# Fitting a minibinder to a helical patch on NADH-quinone oxidoreductase subunit 2

This site on NADH-quinone oxidoreductase subunit 2 from Akkermansiaceae poses a problem of mixed chemistry. Aromatic and small nonpolar side chains lie among exposed backbone groups, with charged residues nearby, so a binder has to cover a greasy surface without leaving buried polar groups unpaired. All structures and rankings here are computed predictions, with no experiment behind them.

The target, possibly a single domain of the subunit: MSDYAENAIDATIAHQPSPGERFYPAFEVTPELDAAASEYVTHYPEGKQKSAVLPILHEIQKKFGFISADAIAWVGEKLNISAAHVLGVVTFYPGLRQMCPGKTHIRVCRTLSCAMAGADSLFDAICARLGIDKSGIDHHHPIGVSPDGLWSVEGVECLANCGFGPNMMVNDLLYEKVTPELLEEVIAKHQNA

The starting minibinder, 63 residues long: PEFRPDMTPRQLMRFFYRYRRPGMSEALAAALAALFDDDEIDAFLSTPYMRRYYRRLMREAAQ

Co-folded model of the target and the binder:
């Protein structure tokens, strides 16, 4: 298990370069990050410190845009769990990213219900409008990033509002029944900001 | 991967790994799921997002 798992995990966490990286600091363990991680650990009983893995990963992603290989290694050392354990959490939760997004990140719900409501044409329209090369987006590289790093798009599962599709989230804001007109309005807001 | 309504929690976790990451081999999904004990798997599957996703899959399988 360990040799096979280690080889597969190394391939899975290989750094995928992104133009969005120019908008995020490179991962580093600052005193502030280390203190935040230690604080999360105190929320759990002795012997259960590994339960802090998810909030620590969210803190890292908030500050650095994504969960890098260096971040995975550090979290493992911090919580005394293997890097494989940390990677297992990162790859399981759909909200955690292993590739740096653009400055503004768009998530499009692509469930069957949303696809029937037009999610695939919304995804295509976003890529065309923002200059994102759709051919480079696949199961291993799920995030497409515009060449200037300002925008990124990802197809995701959305369970809450499938009847109101097509849905997208722009950073943390949910938009329902997205029309071409609404898409342009949202893009204009972020270009002027 | 194919969803089945009678999956155990561990089987379901392996399914979600491959569904979330379709290029992931069954062997890798099994290896990743094996890193967690049953309590951890239950916790992962009990989040509001994962519970809603599971309920949707169950509804689709009933159609």
């Amino acid at each position: 298990m360990s040799d096979y798992a280690e080889n597969a995990i190394d391939a899975t966490i290989a750094h995928q370069p992104s133009p969005g990286e120019r908008f995020y600091p490179a991962f580093e363990v600052t005193p502030e990050l280390d203190a935040a991680a230690s604080e999360y650990v105190t929320h759990y009983p002795e012997g259960k410190q590994k339960s802090a893995v998810l909030p620590i990963l969210h803190e890292i992603q908030k500050k650095f845009g994504f969960i890098s290989a260096d971040a995975i290694a550090w979290v493992g050392e911090k919580l005394n769990i293997s890097a494989a354990h940390v990677l297992g959490v990162v790859t399981f939760y759909p909200g955690l990213r292993q590739m740096c997004p653009g400055k503004t990140h768009i998530r499009v719900c692509r469930t069957l219900s949303c696809a029937m409501a037009g999610a695939d044409s919304l995804f295509d329209a976003i890529c065309a409008r923002l200059g994102i090369d759709k051919s480079g987006i696949d199961h291993h590289h799920p995030i497409g990033v515009s060449p200037d790093g300002l925008w990124s798009v990802e197809g995701v599962e959305c369970l809450a509002n499938c009847g109101f599709g097509p849905n997208m989230m722009v950073n943390d804001l949910l938009y329902e029944k997205v029309t071409p007109e609404l898409l342009e309005e949202v893009i204009a807001k972020h270009q002027n900001a | 991967p194919e969803f089945r309504p009678d999956m155990t929690p561990r089987q379901l976790m392996r399914f979600f790994y491959r569904y979330r990451r379709p290029g992931m081999s069954e062997a890798l999904a099994a290896a990743l799921a094996a890193l967690f004990d049953d309590d951890e798997i239950d916790a992962f599957l009990s989040t509001p997002y994962m519970r809603r996703y599971y309920r949707r899959l169950m509804r689709e399988a009933a159609q």

The binder's four helices gather around the target helix running from Ala84 to Phe92. Binder helix 2 also reaches the target's N-terminal helix, while helices 1 and 4 approach the target loop carrying Glu157. Each round mutates the reference, meaning the best design so far, and is compared with it.

## The flanks and the charged rim

Round 1 makes A27L+L28V in helix 2 and scores far below the reference. Binder Ala27 and Leu28 originally rest on target Tyr4 and Ala8, respectively, but the variant cannot be placed reliably. Enlarging one side chain while giving its neighbour a shorter, beta-branched one may spoil the fit between helices, though the two effects cannot be separated.

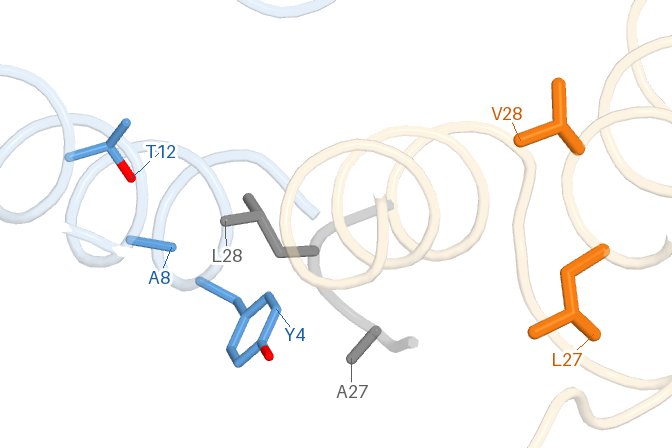
A27L+L28V laid onto the reference pose near target Tyr4, Ala8 and Thr12, with old side chains gray, new ones orange and target residues blue. Only one of the repeated predictions is pictured each time, with dashes for its possible hydrogen bonds; the description keeps to bonds found in a majority of the models.

Round 2 reverses a charge in helix 4 with R56E and ranks about level. Binder Arg56 lies against target Thr111, whereas the glutamate only grazes target Ser113 and Cys162. Binder Arg21 and Ser25 also lose contacts, suggesting that these peripheral interactions count for little. The reference is unchanged.

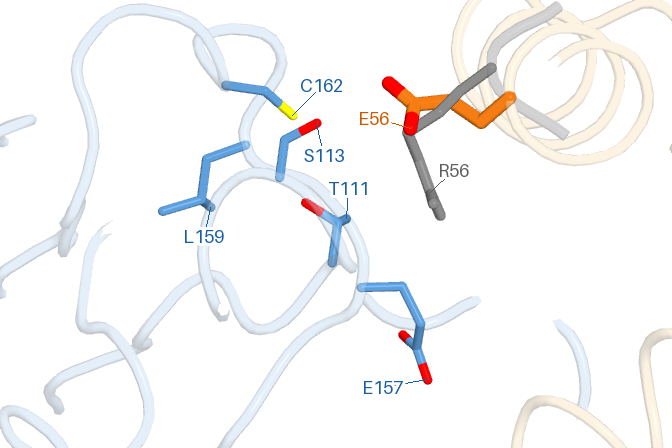
R56E beside target Thr111, Ser113 and Cys162.

Round 3 places E40Y in helix 3 and ranks far worse. In the reference, binder Glu40 forms a salt bridge with target Lys50 and a hydrogen bond with target His85. With tyrosine, no dependable binding arrangement is predicted. A bulky neutral ring probably cannot replace a carboxylate beside this lysine, and Glu40 stays.

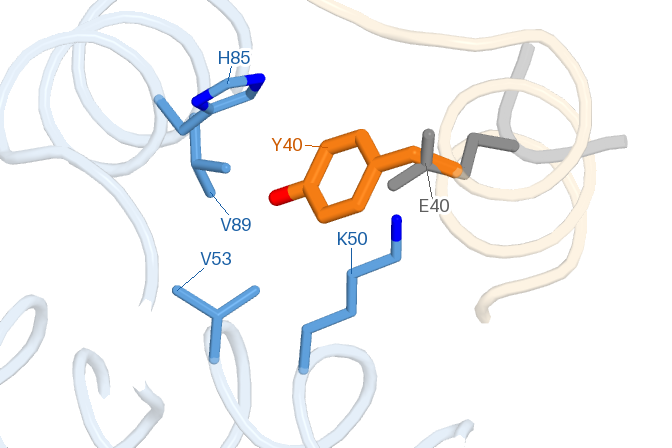
E40Y with target Lys50, Val53, His85 and Val89.

Round 4, R52E in helix 4, leaves the ranking essentially unchanged and is not kept. Binder Arg52 only brushes target Ala160, and the glutamate finds no lasting partner, so there appears to be little to lose or gain.

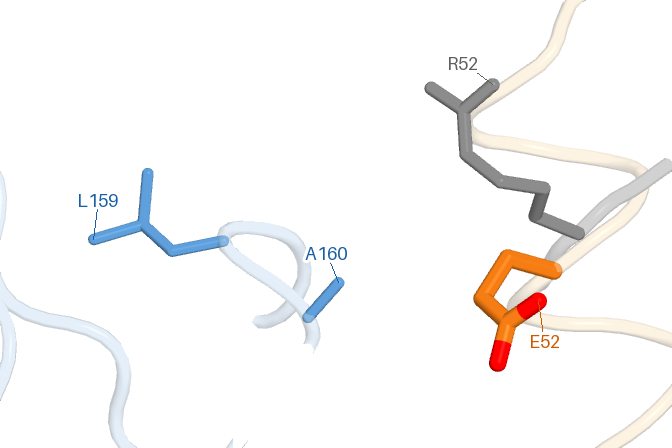
R52E near target Leu159 and Ala160.

## The central helix and its neighbouring loops

Round 5 introduces R21H in the loop after helix 1 and scores above the reference. Binder Arg21 simply leans on target Thr91; histidine keeps that contact and adds a hydrogen bond to the threonine's backbone. The compact ring plausibly holds a polar group in place better than a long, flexible arginine. Elsewhere, binder Tyr19 gains a hydrogen bond to target Glu157, and target Tyr4 trades its bond with binder Ser25 for contact with binder Leu28. R21H is carried forward.

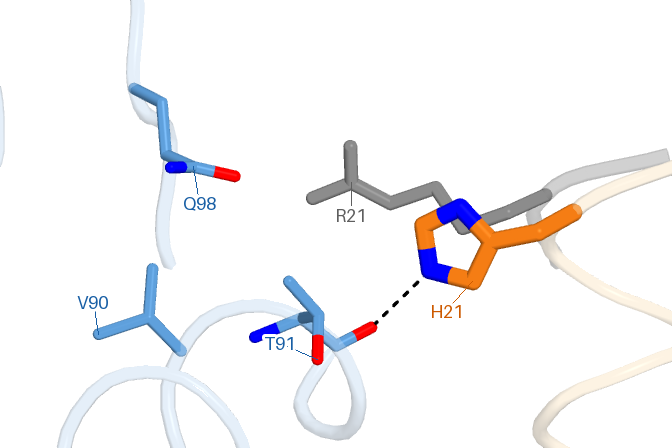
R21H beside target Val90, Thr91 and Gln98.

Round 6 combines L35E+F44M, in helices 2 and 3, and ranks better. Binder Glu35 retains the leucine's contact with target Ala84 and its backbone hydrogen bond to target His85, while adding packing against that histidine and a hydrogen bond to target Ser82. Binder Met44 covers target Phe92 and Tyr93, where phenylalanine covered Val89 and Phe92, and binder Leu32 settles onto target Leu87 and Gly88. Either the new polar bond or methionine's pliable fit could explain the gain. Both mutations enter the reference.

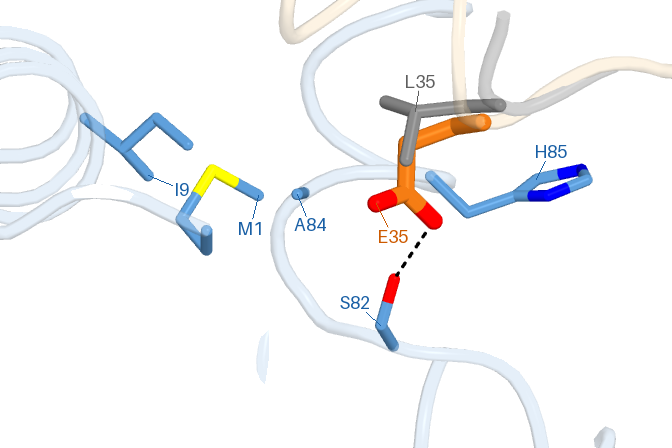
L35E among target Ser82, Ala84 and His85.

Round 7 tries Y19N in helix 1, with no clear change in rank. Binder Tyr19 rests against target Glu157, and asparagine hydrogen-bonds to it instead, while binder Phe16 regains contact with target Phe92. The exchange looks roughly even, and Tyr19 remains.

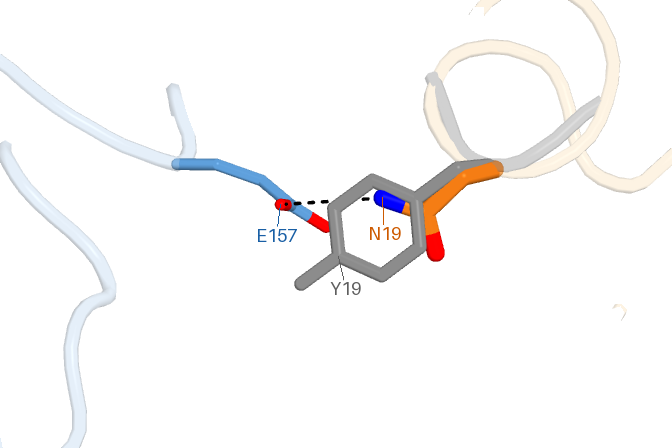
Y19N next to target Glu157.

Round 8 alters two loops with F36Q+T47L and scores on a par with the reference. Binder Phe36 spans target His85, Gly88 and Val89, but glutamine offers only a hydrogen bond to the His85 backbone. Binder Leu47 meets target Phe92 and Tyr93, where threonine scarcely reached Tyr93. That packing, with new salt bridges from binder Asp37 and Asp39 to target Lys50 and Lys48, may offset the lost ring. Neither mutation is kept.

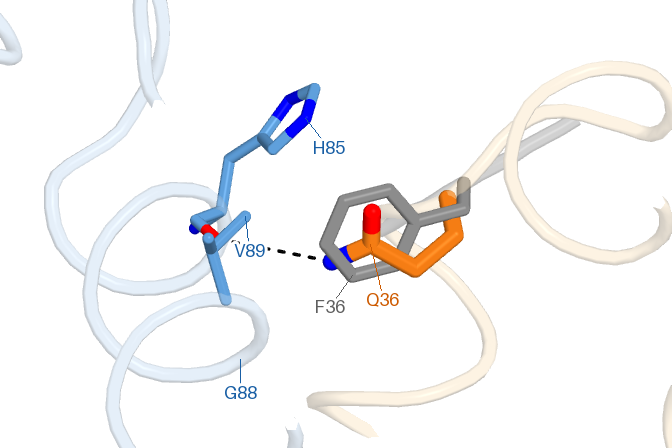
F36Q facing target His85, Gly88 and Val89.

Round 9 puts Y53E in helix 4, and the ranking holds steady. Binder Tyr53 lies against target Glu157, which the new glutamate hardly reaches, and binder Arg56 loses its salt bridge to that residue. The contacts do not explain why these losses go unpenalized. Tyr53 stays.

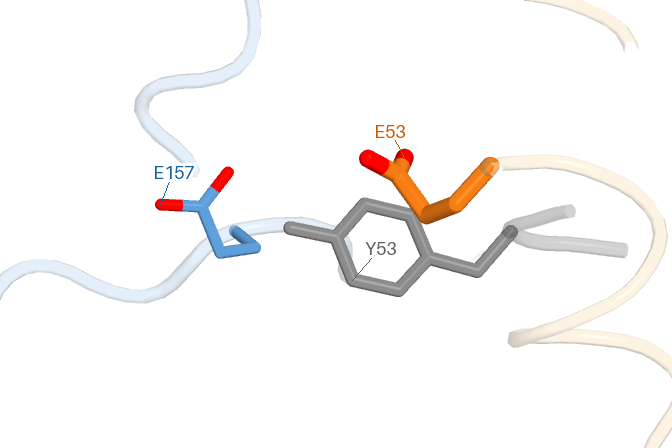
Y53E opposite target Glu157.

Round 10 makes R20Y+P22M, in helix 1 and the following loop, and ranks about the same. Binder Tyr20 keeps the arginine's contact with target Pro94 and extends to target Glu157, while binder Met22 largely gives up the proline's contact with target His139. Gains and losses may cancel, and the reference stands.

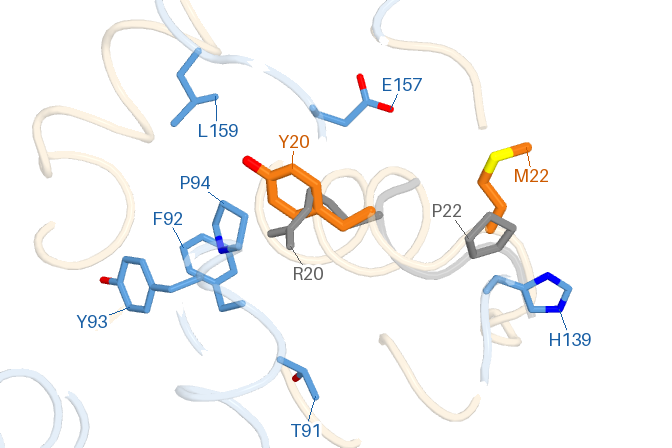
R20Y+P22M around target Pro94, His139 and Glu157.

## From target Ser82 to Phe92, and nearby Lys50

Round 11 changes helix 2 with L28A+E35L and scores level with the reference. The binder shifts: its Ala28 meets target Tyr4 instead of Ala8 and Ile9, and its Leu35 keeps target Ala84 but cannot bond to Ser82. Binder Leu32 also leaves the central helix. Salt bridges from binder Asp37 and Asp39 to the target's lysines may compensate. The pair is not adopted.

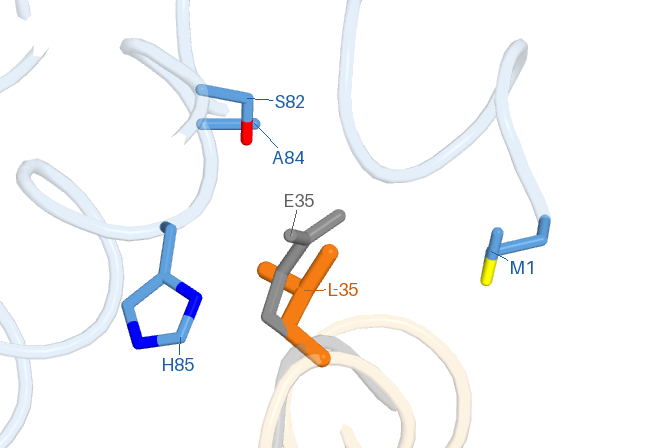
E35L, made together with L28A, near target Met1, Ser82, Ala84 and His85.

Round 12 shortens the helix 2 acid with E35D and ranks worse. Binder Asp35 still hydrogen-bonds to target Ser82 and bonds more extensively to His85, yet contact with target Ala84 disappears, as does the packing of binder Leu32. Since round 11 tolerates the latter loss, the likelier causes are the shorter reach toward Ala84 and aspartate's poorer fit to a helix. The extra hydrogen bonds do not rescue the design, and Glu35 stays.

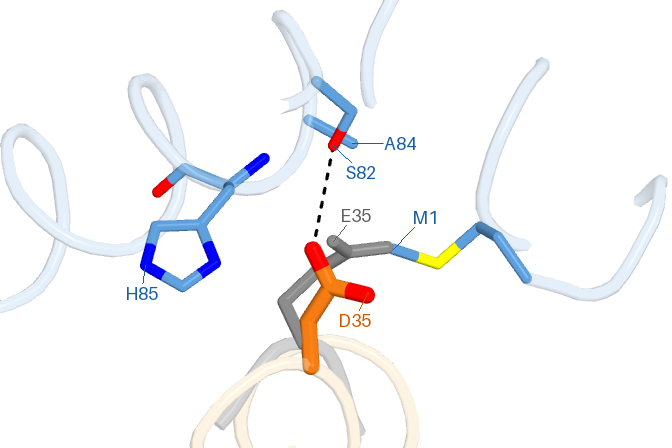
E35D beside target Ser82, Ala84 and His85.

Round 13, M13G+L45S in helices 1 and 3, scores far below the reference and is dropped. Binder Met13 and Leu45 both press on target Phe92. Glycine makes no lasting contact, and serine only skims the ring. Stripping nonpolar cover from this aromatic residue is a likely cause, although glycine could also loosen helix 1, and neither mutation is tested alone.

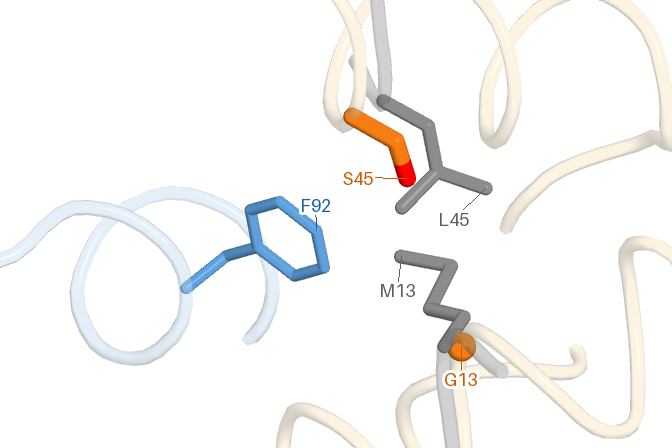
M13G+L45S around target Phe92.

Round 14 makes E35L by itself and ranks about even, so Glu35 remains. Binder Leu35 sits against target Met1 and Ala84, without the hydrogen bonds to Ser82 and His85. Leucine and glutamate both reach Ala84, unlike aspartate, which suggests that reach matters more than charge. This variant also differs from the round 5 design only by F44M, pointing to methionine as the main source of the gain in round 6.

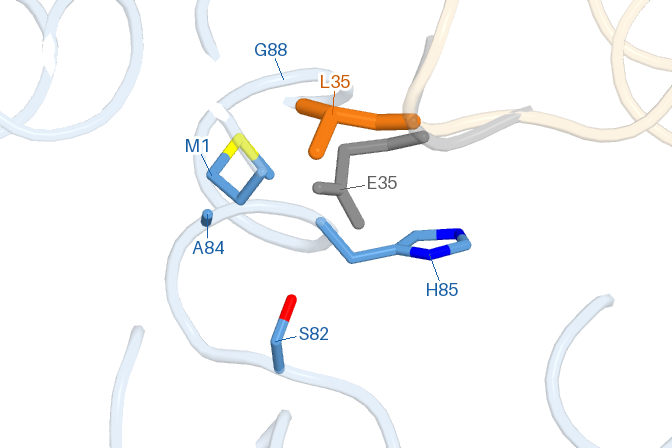
E35L with target Met1, Ser82, Ala84 and His85.

Round 15 applies E40Y to the current reference, and the variant ranks far worse. The salt bridge from binder Glu40 to target Lys50 is lost, and tyrosine makes only glancing contact with target Ser51 and Val53. Added packing by binder Phe16 and Ala27 does not make up for it. Agreement with round 3 supports a preference for the acid, though charge loss and added bulk remain entangled. Glu40 is retained.

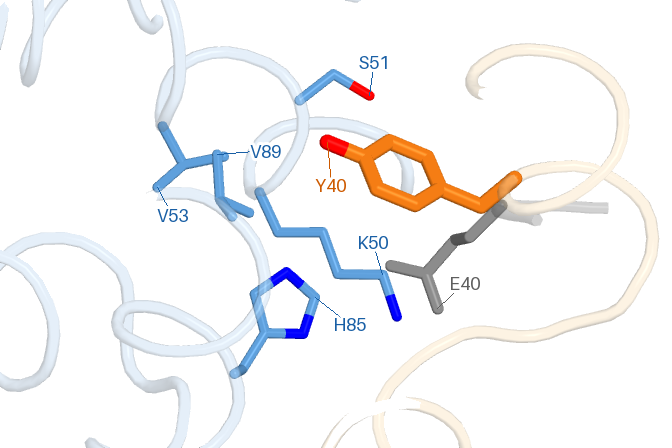
E40Y near target Lys50, Ser51 and Val53.

Round 16 enlarges a loop aromatic with F36W and scores far below the reference. Binder Trp36 still touches target His85 and Val89 but loses the phenylalanine's contact with target Gly88. Glutamine also loses that contact in round 8, alongside T47L, without a penalty. The more plausible trouble is therefore an indole too large to seat against this helix. Phe36 stays.

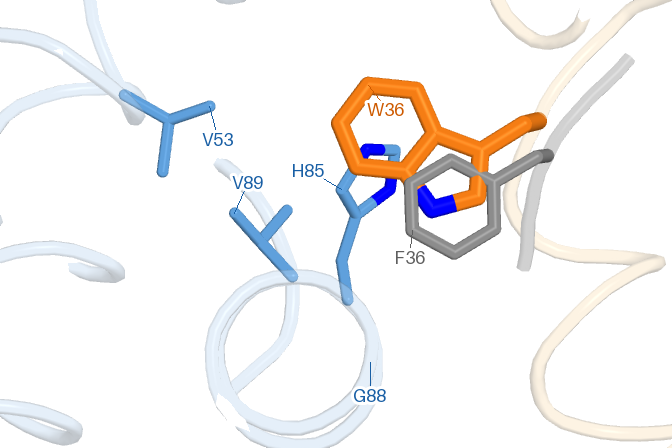
F36W against target His85, Gly88 and Val89.

## The Phe92 backbone and the N-terminal helix

Round 17 brings M50Y into helix 4 and ranks better. Binder Met50 offers target Phe92 only nonpolar contact; tyrosine preserves it and adds a hydrogen bond to that residue's backbone. A ring tipped with a hydroxyl seems well suited to a helix end, where backbone groups often lack partners. Binder Phe16 also returns to Phe92, and target Glu157 gains a hydrogen bond from binder Tyr53 while losing its salt bridge with binder Arg56. M50Y joins the reference.

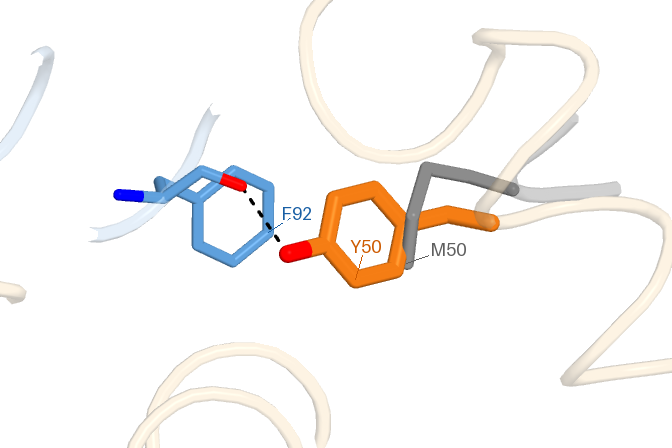
M50Y at target Phe92, with the old binder laid onto the new pose.

Round 18 tests A31I in helix 2, with no appreciable change in score. Binder Ala31 lightly touches target Met1, Ala5 and Ile9. Isoleucine makes fuller contact with Ala5, but binder Leu28 loses target Ile9, so the extra bulk seems only to redistribute packing. Ala31 remains.

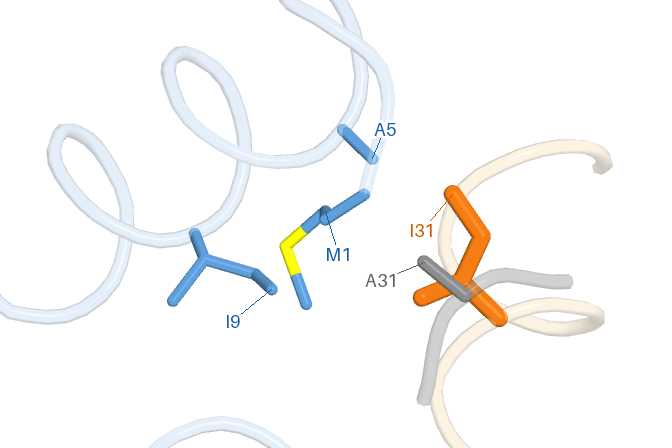
A31I beside target Met1, Ala5 and Ile9.

## The whole interface

The best design is the round 17 variant, carrying R21H+L35E+F44M+M50Y. It ranks far better than the start, and its interface is predicted with confidence.

Its sequence: PEFRPDMTPRQLMRFFYRYRHPGMSEALAAALAAEFDDDEIDAMLSTPYYRRYYRRLMREAAQ

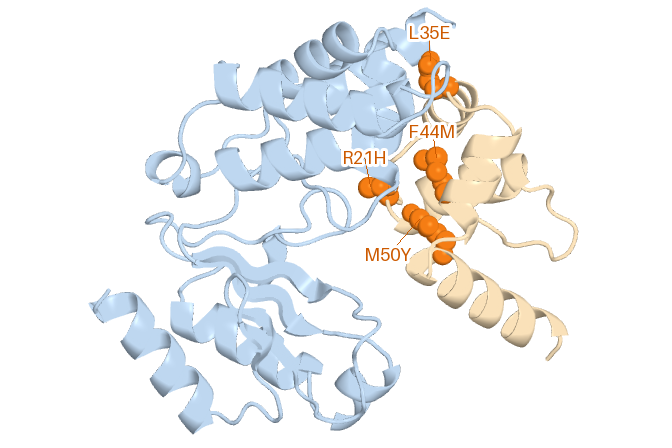
The final complex, with the target pale blue, the binder pale orange and the side chains of R21H+L35E+F44M+M50Y as orange spheres.

The predictions favor a binder that surrounds target Phe92 with substantial nonpolar side chains, supplied here by Met13, Phe16, Tyr17, Met44 and Tyr50. They also favor residues that pack while hydrogen-bonding to the central helix's backbone: binder Tyr17 at target Gly88, binder His21 at target Thr91, and binder Tyr50 at target Phe92.

Around that core, the preferred binder has an acid at position 40 facing target Lys50, a flexible methionine at 44, and a side chain at 35 long enough to reach target Ala84, whether glutamate or leucine. Phenylalanine fits at 36, where glutamine is tolerated in the company of T47L. Binder positions 19, 31, 52, 53 and 56 accept the single mutations tried without clear benefit.

The changes to avoid in the binder, according to the predictions, are tyrosine at 40, tryptophan at 36, aspartate at 35, shrinking Met13 and Leu45 together, and A27L+L28V against the target's N-terminal helix.